# A nanobody against the helical face of a DUF6922 protein

A methionine juts from one helix of the target, a bacterial DUF6922 domain-containing protein, offering a binder its flexible, oily side chain. The binder here is a nanobody of 118 residues.

Target sequence: MTATLLPESLKKYFWDCDFDHLSMNNYAFFICERILNYGDMPSLQWLFSQVDKTFLIEVIDNSKNLNDKTRNYWNLILYEP

Starting nanobody: QVQLQESGGGLVQAGGSLRLSCAASGSGSRIIYMGWYRQAPGKEREFVAAILGRSHTDYADSVKGRFTISRDNAKNTVYLQMNSLKPEDTAVYYCAVLTLEELPQQYWGQGTQVTVSS

Backbone model:
Amino acid sequence: MTATLLPESLKKYFWDCDFDHLSMNNYAFFICERILNYGDMPSLQWLFSQVDKTFLIEVIDNSKNLNDKTRNYWNLILYEP
Amino acid sequence: QVQLQESGGGLVQAGGSLRLSCAASGSGSRIIYMGWYRQAPGKEREFVAAILGRSHTDYADSVKGRFTISRDNAKNTVYLQMNSLKPEDTAVYYCAVLTLEELPQQYWGQGTQVTVSS
């Protein structure tokens, strides 16, 4: 797997940390949480191209940084018929 | 594996309308994202509109109020209704689709030309 630099367009979602040190190799859970909470549509498309469904479910179910409303929203999206 | 068939592009006068279609066929995997990007000569590809799930839509600011995205889930087809077209809308429009599987896959269409003449 090639180390993936985050697209610069995501920098706005990581105001509280060193964006240049983030990668999907080391911080995937954190990056996923942040995009699920705040991401726009292009950012969500990017995220869903980078991770598998099992990982998305793990983050949605176990994150302490998603409030209940956000968690319920993503569960509905993932399990829609 | 998903195959995308785009249609509906062409030449139109400013103020006119076009409807783009993108039909996805293949594995029958659930499609959770269907959307459109565009690229004008010499410019980067830019987001136009998308649907996530059944009804979560978003639009680029430059097209809000003029473009409407919709999908037909039975046909796995996304539509982009483009009204009040401007010369600035001239671009190749690309369909983007993302399937929801254990390994999500992203697919891009080959693009369809939209040309808006003054």
């Amino acid at each position: 797997m090639t180390a993936t630099l985050l697209p610069e367009s995501l920098k706005k979602y990581f105001w509280d940390c060193d964006f240049d040190h983030l990668s999907m190799n080391n911080y995937a859970f954190f990056i996923c949480e942040r995009i699920l909470n705040y991401g726009d549509m292009p950012s969500l498309q990017w995220l869903f191209s980078q991770v598998d469904k099992t990982f998305l479910i793990e983050v949605i179910d176990n994150s302490k940084n998603l409030n209940d409303k956000t968690r319920n929203y993503w569960n509905l999206i993932l399990y829609e018929p | 594996q998903v195959q995308l068939q785009e249609s509906g592009g062409g030449l139109v006068q400013a103020g006119g309308s076009l409807r783009l279609s993108c039909a996805a066929s293949g594995s029958g995997s659930r499609i959770i994202y269907m959307g459109w990007y565009r690229q004008a000569p010499g410019k980067e590809r830019e987001f136009v509109a998308a649907i996530l799930g059944r009804s979560h839509t978003d639009y680029a600011d430059s097209v809000k109020g003029r473009f409407t995205i919709s999908r037909d889930n039975a046909k796995n087809t996304v539509y982009l209704q483009m009204n009040s077209l401007k010369p600035e809308d001239t671009a190749v429009y690309y369909c983007a689709v993302l399937t929801l599987e254990e390994l999500p896959q992203q697919y891009w269409g080959q693009g369809t030309q939209v040309t808006v003449s003054s």

That methionine is the target's Met41, and the site extends past Gln45 and Phe48 to Lys53 and the C-terminal tail. Numbering is sequential along each chain, without an antibody scheme. All structures and outcomes here are computed predictions, and real binding may differ. Each round edits the running best and is compared with it.

## CDR2, Met41 and the target's tail

Q: What does R54Q in CDR2 do in round 1?

A: It scores level with the starting design, which remains the running best. Like the arginine, Gln54 lies against the target's Glu80 and bonds to it through its own backbone, which may be why the charge seems dispensable. A hydrogen bond to the backbone of the target's Pro81 appears, while the binder's Arg30 loses its salt bridge to Glu80.

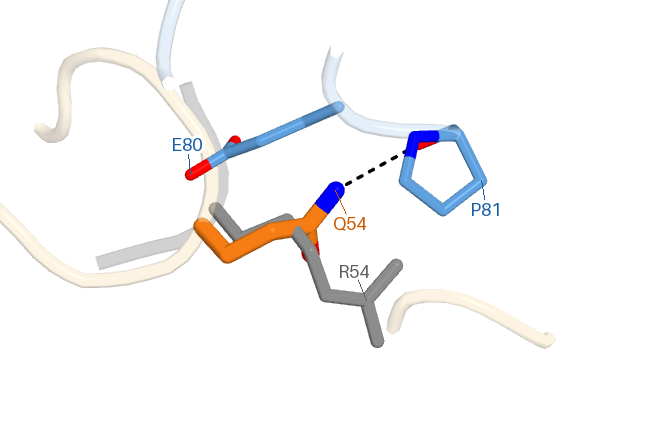
R54Q beside the target's Glu80 and Pro81, with the old side chain gray, the new one orange and target residues blue. Each close-up shows one of several predicted models, with close polar atoms joined by dashes; the discussion ignores those that don't recur across predictions.

Q: How does A50I, also in CDR2, fare in round 2?

A: It is a predicted loss and is dropped. The binder's Ala50 rests against the target's Met41, and with isoleucine the nanobody cannot be placed reliably. The branched side chain probably crowds the methionine.

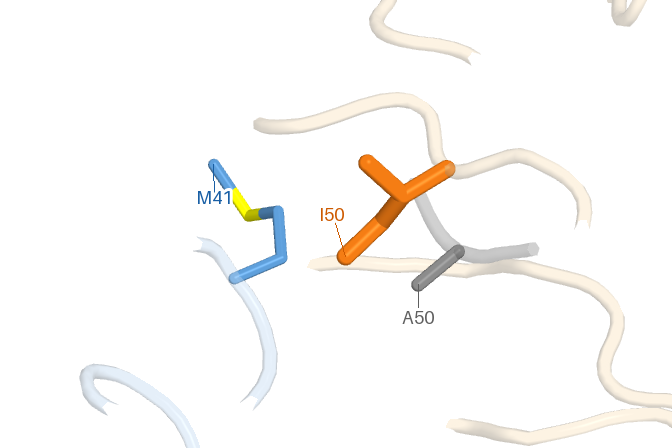
A50I with the target's Met41.

Q: What about G53N in the same loop, in round 3?

A: It scores below the running best. The binder's Gly53 only grazes the target's Ile77 and Glu80, yet asparagine leaves the binding mode uncertain. The loop may need glycine's small size or backbone freedom.

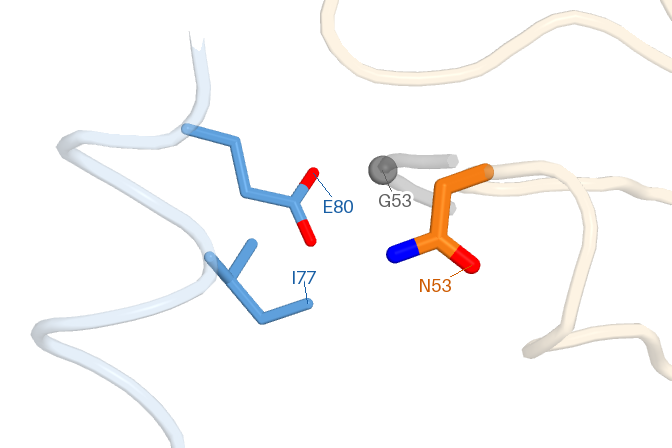
G53N laid onto the earlier design's pose, near the target's Ile77 and Glu80.

## Around the target's Gln45 and Tyr73

Q: Round 4 tries L98I in CDR3. What follows?

A: It is predicted to stabilize the complex greatly and becomes the running best. The binder's Leu98 meets the target's Phe48 and Ser49, whereas Ile98 meets Gln45 and Phe48. The binder's Gln106 gains hydrogen bonds to Gln45, though its Tyr33 loses one and its Arg30 loosens on the tail. Branching nearer the backbone may seat CDR3 better against this helix.

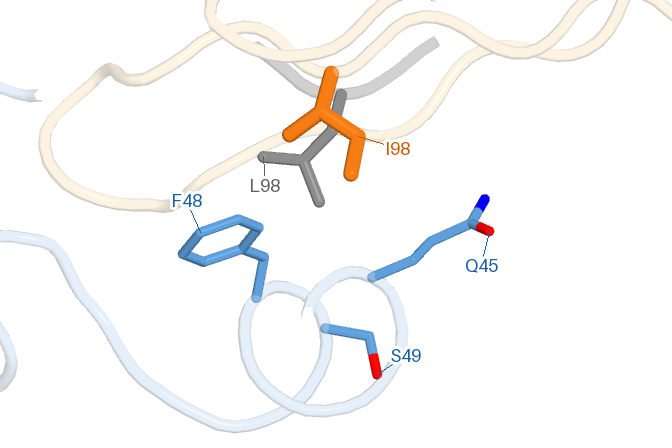
L98I with the target's Gln45, Phe48 and Ser49.

Q: How does H56N in CDR2 compare in round 5?

A: The score is essentially unchanged, and the edit is not kept. Asn56 preserves the histidine's hydrogen bond to the target's Tyr73 but gives up contact with Met41. A polar partner for the tyrosine may be enough here.

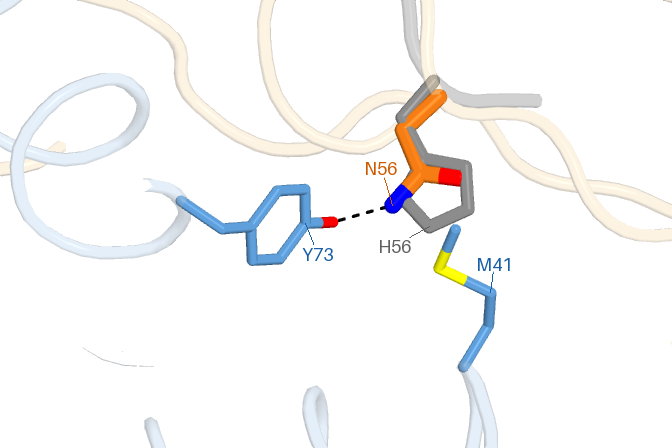
H56N with the target's Met41 and Tyr73.

## The three loops across the site

Q: Round 6 combines R30K and Y33I in CDR1 with G53D. What results?

A: The trio is far inferior by the score, with no dependable placement on the target. It replaces the arginine that bonds to the backbone of the target's Glu80, the ring covering Met41 and Gln45, and the glycine from round 3. Any of these could be responsible.

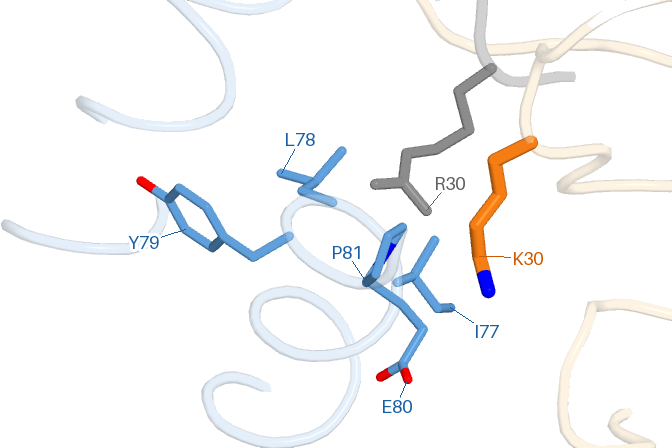
R30K with the target's Ile77 through Pro81.

Q: What do Y33F, L100Y and L103Q do together in round 7?

A: They bring a large predicted gain, and all three enter the running best. The binder's Phe33 still covers the target's Met41 and Gln45, and Tyr100 takes over the leucine's contacts with Lys53 and Leu78. Gln103 lets go of the target's Asp52, while the binder's Leu52 reaches Leu44. A broader ring at 100 and a polar residue at 103 may suit their surroundings, but no single edit can be credited.

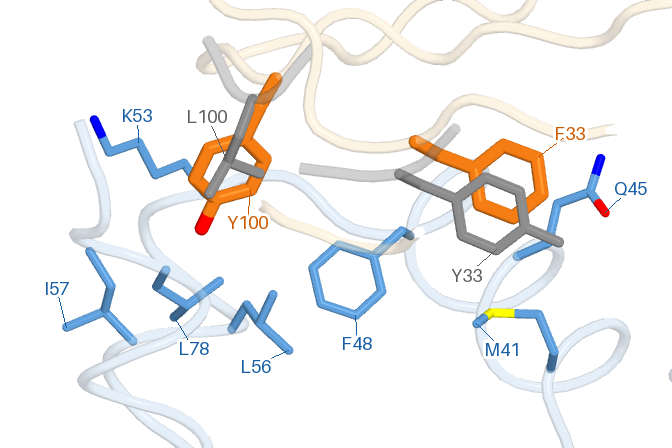
L100Y and Y33F amid target residues including Met41, Gln45, Lys53 and Leu78.

Q: How does G53I score in round 8?

A: Far below the running best. Glycine's slight contact with the target's Ile77 and Glu80 gives way to an unresolved binding mode. With polar and oily replacements both losing, space or loop shape seems to matter more than polarity.

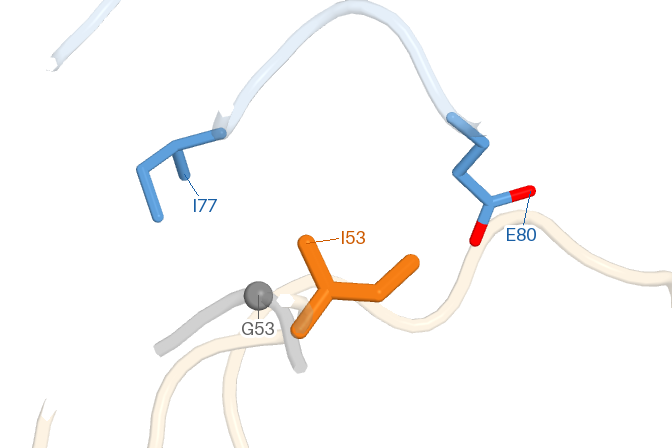
G53I near the target's Ile77 and Glu80.

Q: Round 9 makes H56N, Y100L and Q103L. What happens?

A: The set is predicted to destabilize the complex greatly. The binder's Asn56 again holds the target's Tyr73 without Met41, Leu100 meets Lys53 and Leu78, and Leu103 returns to Asp52. Since H56N was neutral earlier, the two reversions are the likelier cause, suggesting that Phe33 alone does not account for round 7.

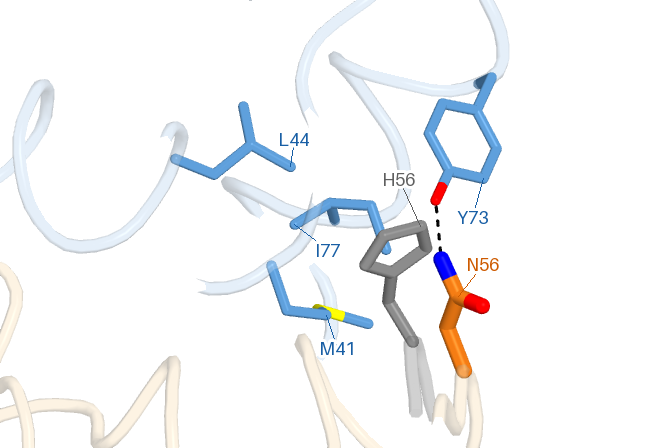
H56N with the target's Met41, Leu44, Tyr73 and Ile77.

Q: What comes of I98L with E101G in round 10?

A: The pair ties roughly with the running best and is set aside. The binder's Leu98 loses the target's Gln45, while Gly101 forms a backbone-to-backbone hydrogen bond with Lys53, which the glutamate only brushed. Given round 4, the edits may offset each other, or isoleucine may matter less in this background.

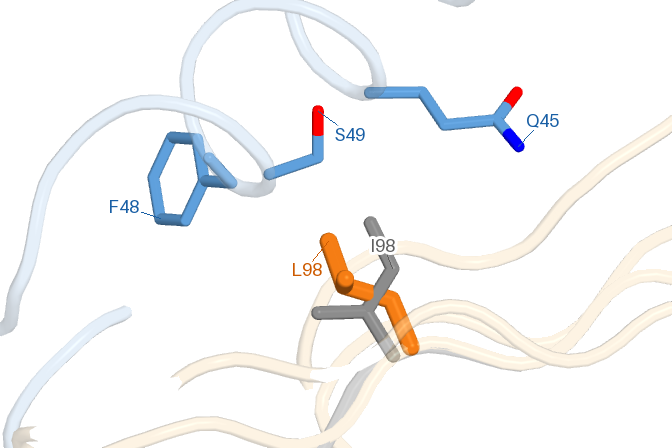
I98L with the target's Gln45, Phe48 and Ser49.

Q: And F33T alone, in round 11?

A: It is a large predicted loss. The binder's Phe33 spans the target's Met41 and Gln45, and with threonine no convincing arrangement emerges. A short polar side chain probably cannot cover what either aromatic ring does.

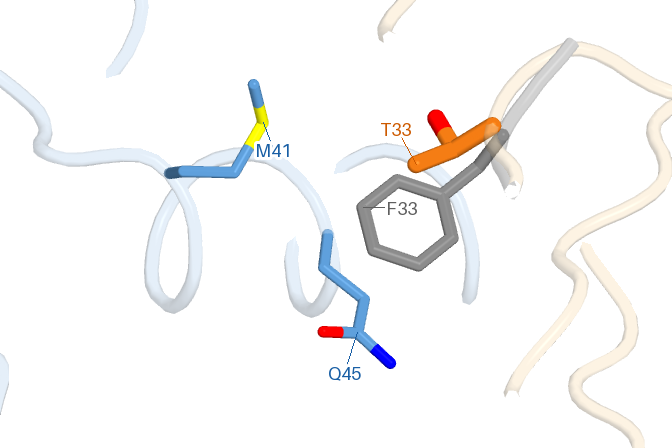
F33T laid onto the earlier design's pose, with the target's Met41 and Gln45.

Q: Round 12 tries R54P, I98F and E101R. How do they fare?

A: They score far below the running best, and the binding mode becomes uncertain. Pro54 may disturb the backbone that bonds to the target's Glu80, Phe98 may crowd Gln45 and Phe48, and Arg101 puts positive charge near Lys53. These effects cannot be separated.

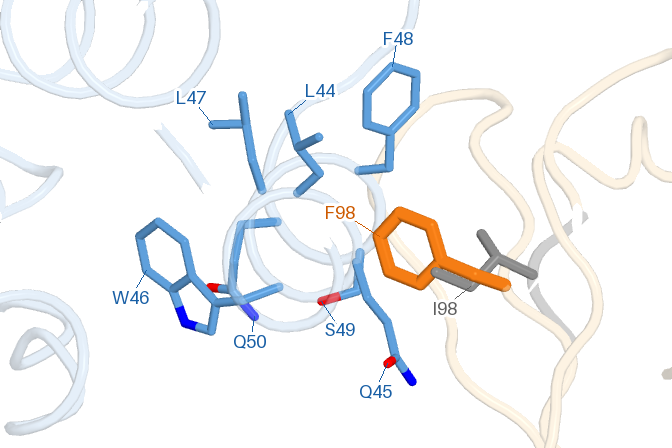
I98F laid onto the earlier design's pose, beside the target's Leu44 through Gln50.

Q: What is the effect of R30G, F33L and R54A in round 13?

A: The variant is far inferior by the score. The binder's Gly30 loses arginine's hydrogen bonds to the backbone of the target's Ile77, Leu78 and Glu80. Leu33 hardly reaches Met41 and Gln45, and Ala54 keeps only its backbone bond to Glu80. Shrinking all three side chains plausibly removes too much contact.

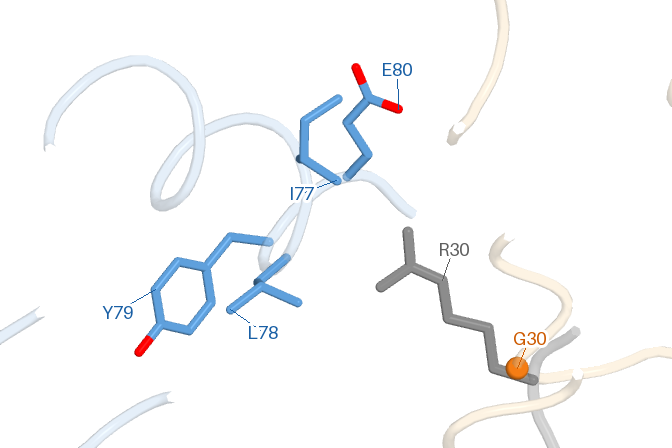
R30G with the target's Ile77 through Glu80.

## The Lys53 edge and the hydrophobic center

Q: How does Y100F in CDR3 compare in round 14?

A: It is predicted to destabilize the complex. Phe100 keeps the target's Lys53 and Leu78 and adds Leu56, while the binder's Leu52 slips off Leu44. The tyrosine hydroxyl has no evident target partner, so the contacts do not readily explain the loss.

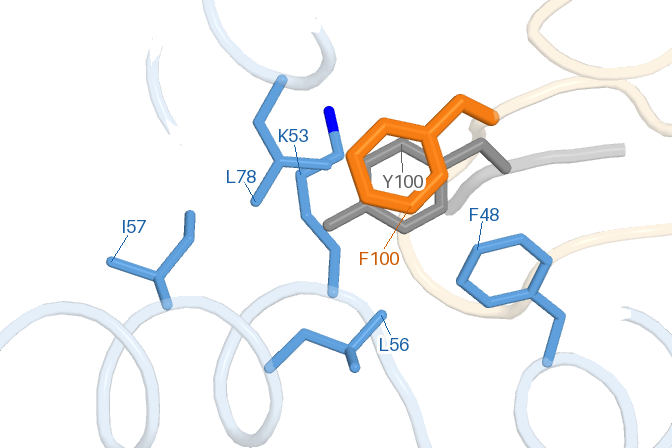
Y100F with target residues including Lys53, Leu56 and Leu78.

Q: Round 15 combines I32T, L52Y and E102R. What follows?

A: A large predicted loss, with no trustworthy model of the complex. The binder's Ile32 had rested on the target's Phe48, its Leu52 among Met41, Leu44, Phe48 and Trp74, and its Glu102 had bonded to Thr54. Added polarity and bulk may upset that oily cluster, though no edit is isolated.

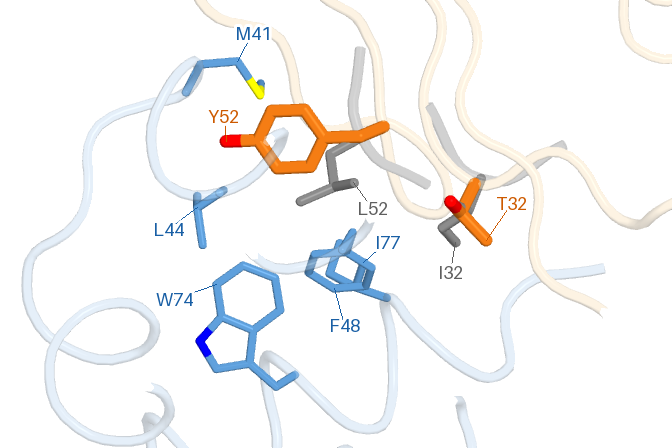
L52Y and I32T laid onto the earlier design's pose, with target residues including Met41, Phe48 and Trp74.

Q: What do A50I, I51V and E102Q give in round 16?

A: They score far below the running best. Gln102 keeps the hydrogen bond to the target's Thr54 and removes a like charge near Asp52, while Val51 loses a marginal contact with Met41. Ile50 meets Met41 and Gln45, but the binder's Phe33 loses Met41 and its Leu52 loses Leu44 and Phe48. Crowding at 50 would fit round 2, although the other edits may contribute.

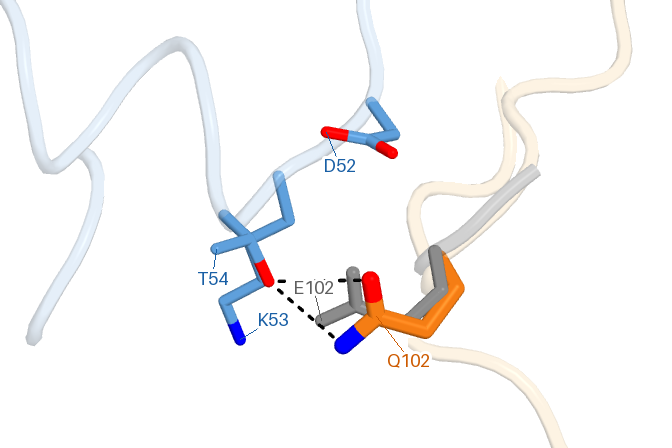
E102Q with the target's Asp52, Lys53 and Thr54.

Q: How do T99P and E101D in CDR3 fare in round 17?

A: The pair is superior by the score and becomes the running best. The binder's Asp101 forms a backbone-to-backbone hydrogen bond with the target's Lys53, and its Arg30 and Arg54 shift their bonds along the tail. Position 99 has no lasting target contact before or after, so proline may act by stiffening the loop. Neither edit is tested alone.

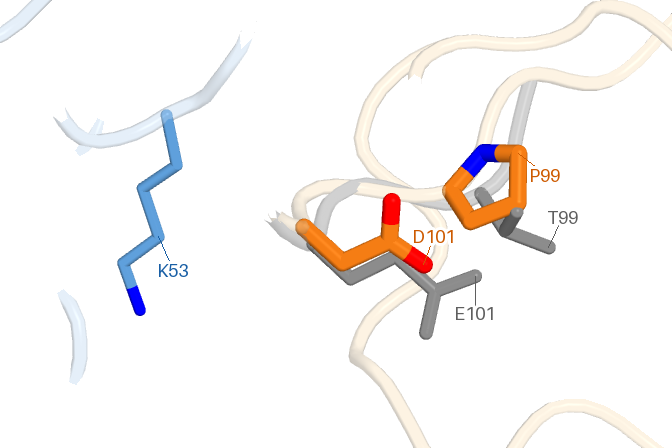
E101D and T99P with the target's Lys53.

## The whole interface

The best design overall carries Y33F, L98I, T99P, L100Y, E101D and L103Q. It scores far above the start, and its interface is predicted with confidence.

Final nanobody: QVQLQESGGGLVQAGGSLRLSCAASGSGSRIIFMGWYRQAPGKEREFVAAILGRSHTDYADSVKGRFTISRDNAKNTVYLQMNSLKPEDTAVYYCAVIPYDEQPQQYWGQGTQVTVSS

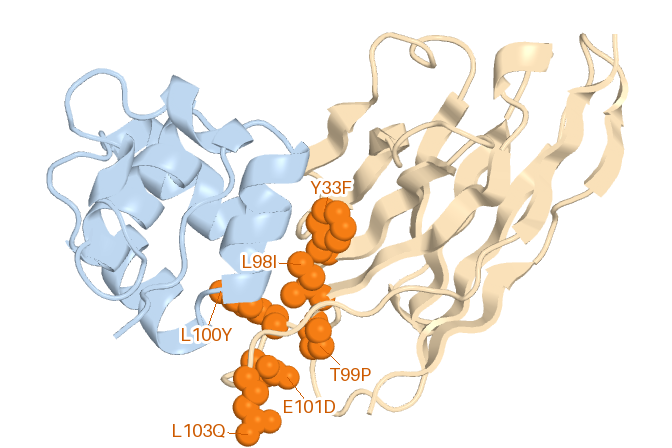
The final complex, target pale blue and binder pale orange, with side chains that differ from the start as orange spheres.

The predictions favor close hydrophobic cover for the target's Met41 and Phe48: an aromatic ring at binder position 33, a small Ala50, and aliphatic residues at 32, 52 and 98. Isoleucine at 98 has the clearest support from a single edit, while 32 and 52 are never varied alone.

Around that center, the favored design offers hydrogen bonds: Tyr37 and Gln106 to the target's Gln45, His56 to Tyr73, Glu102 to Thr54, and Arg30 to the tail's backbone. Tyrosine is preferred to phenylalanine at 100, against the target's Lys53 and Leu78. Binder positions 54 and 56 tolerate glutamine and asparagine, respectively.

The predictions argue against replacing the binder's Gly53, enlarging its Ala50, or trading the ring at 33 for a small side chain.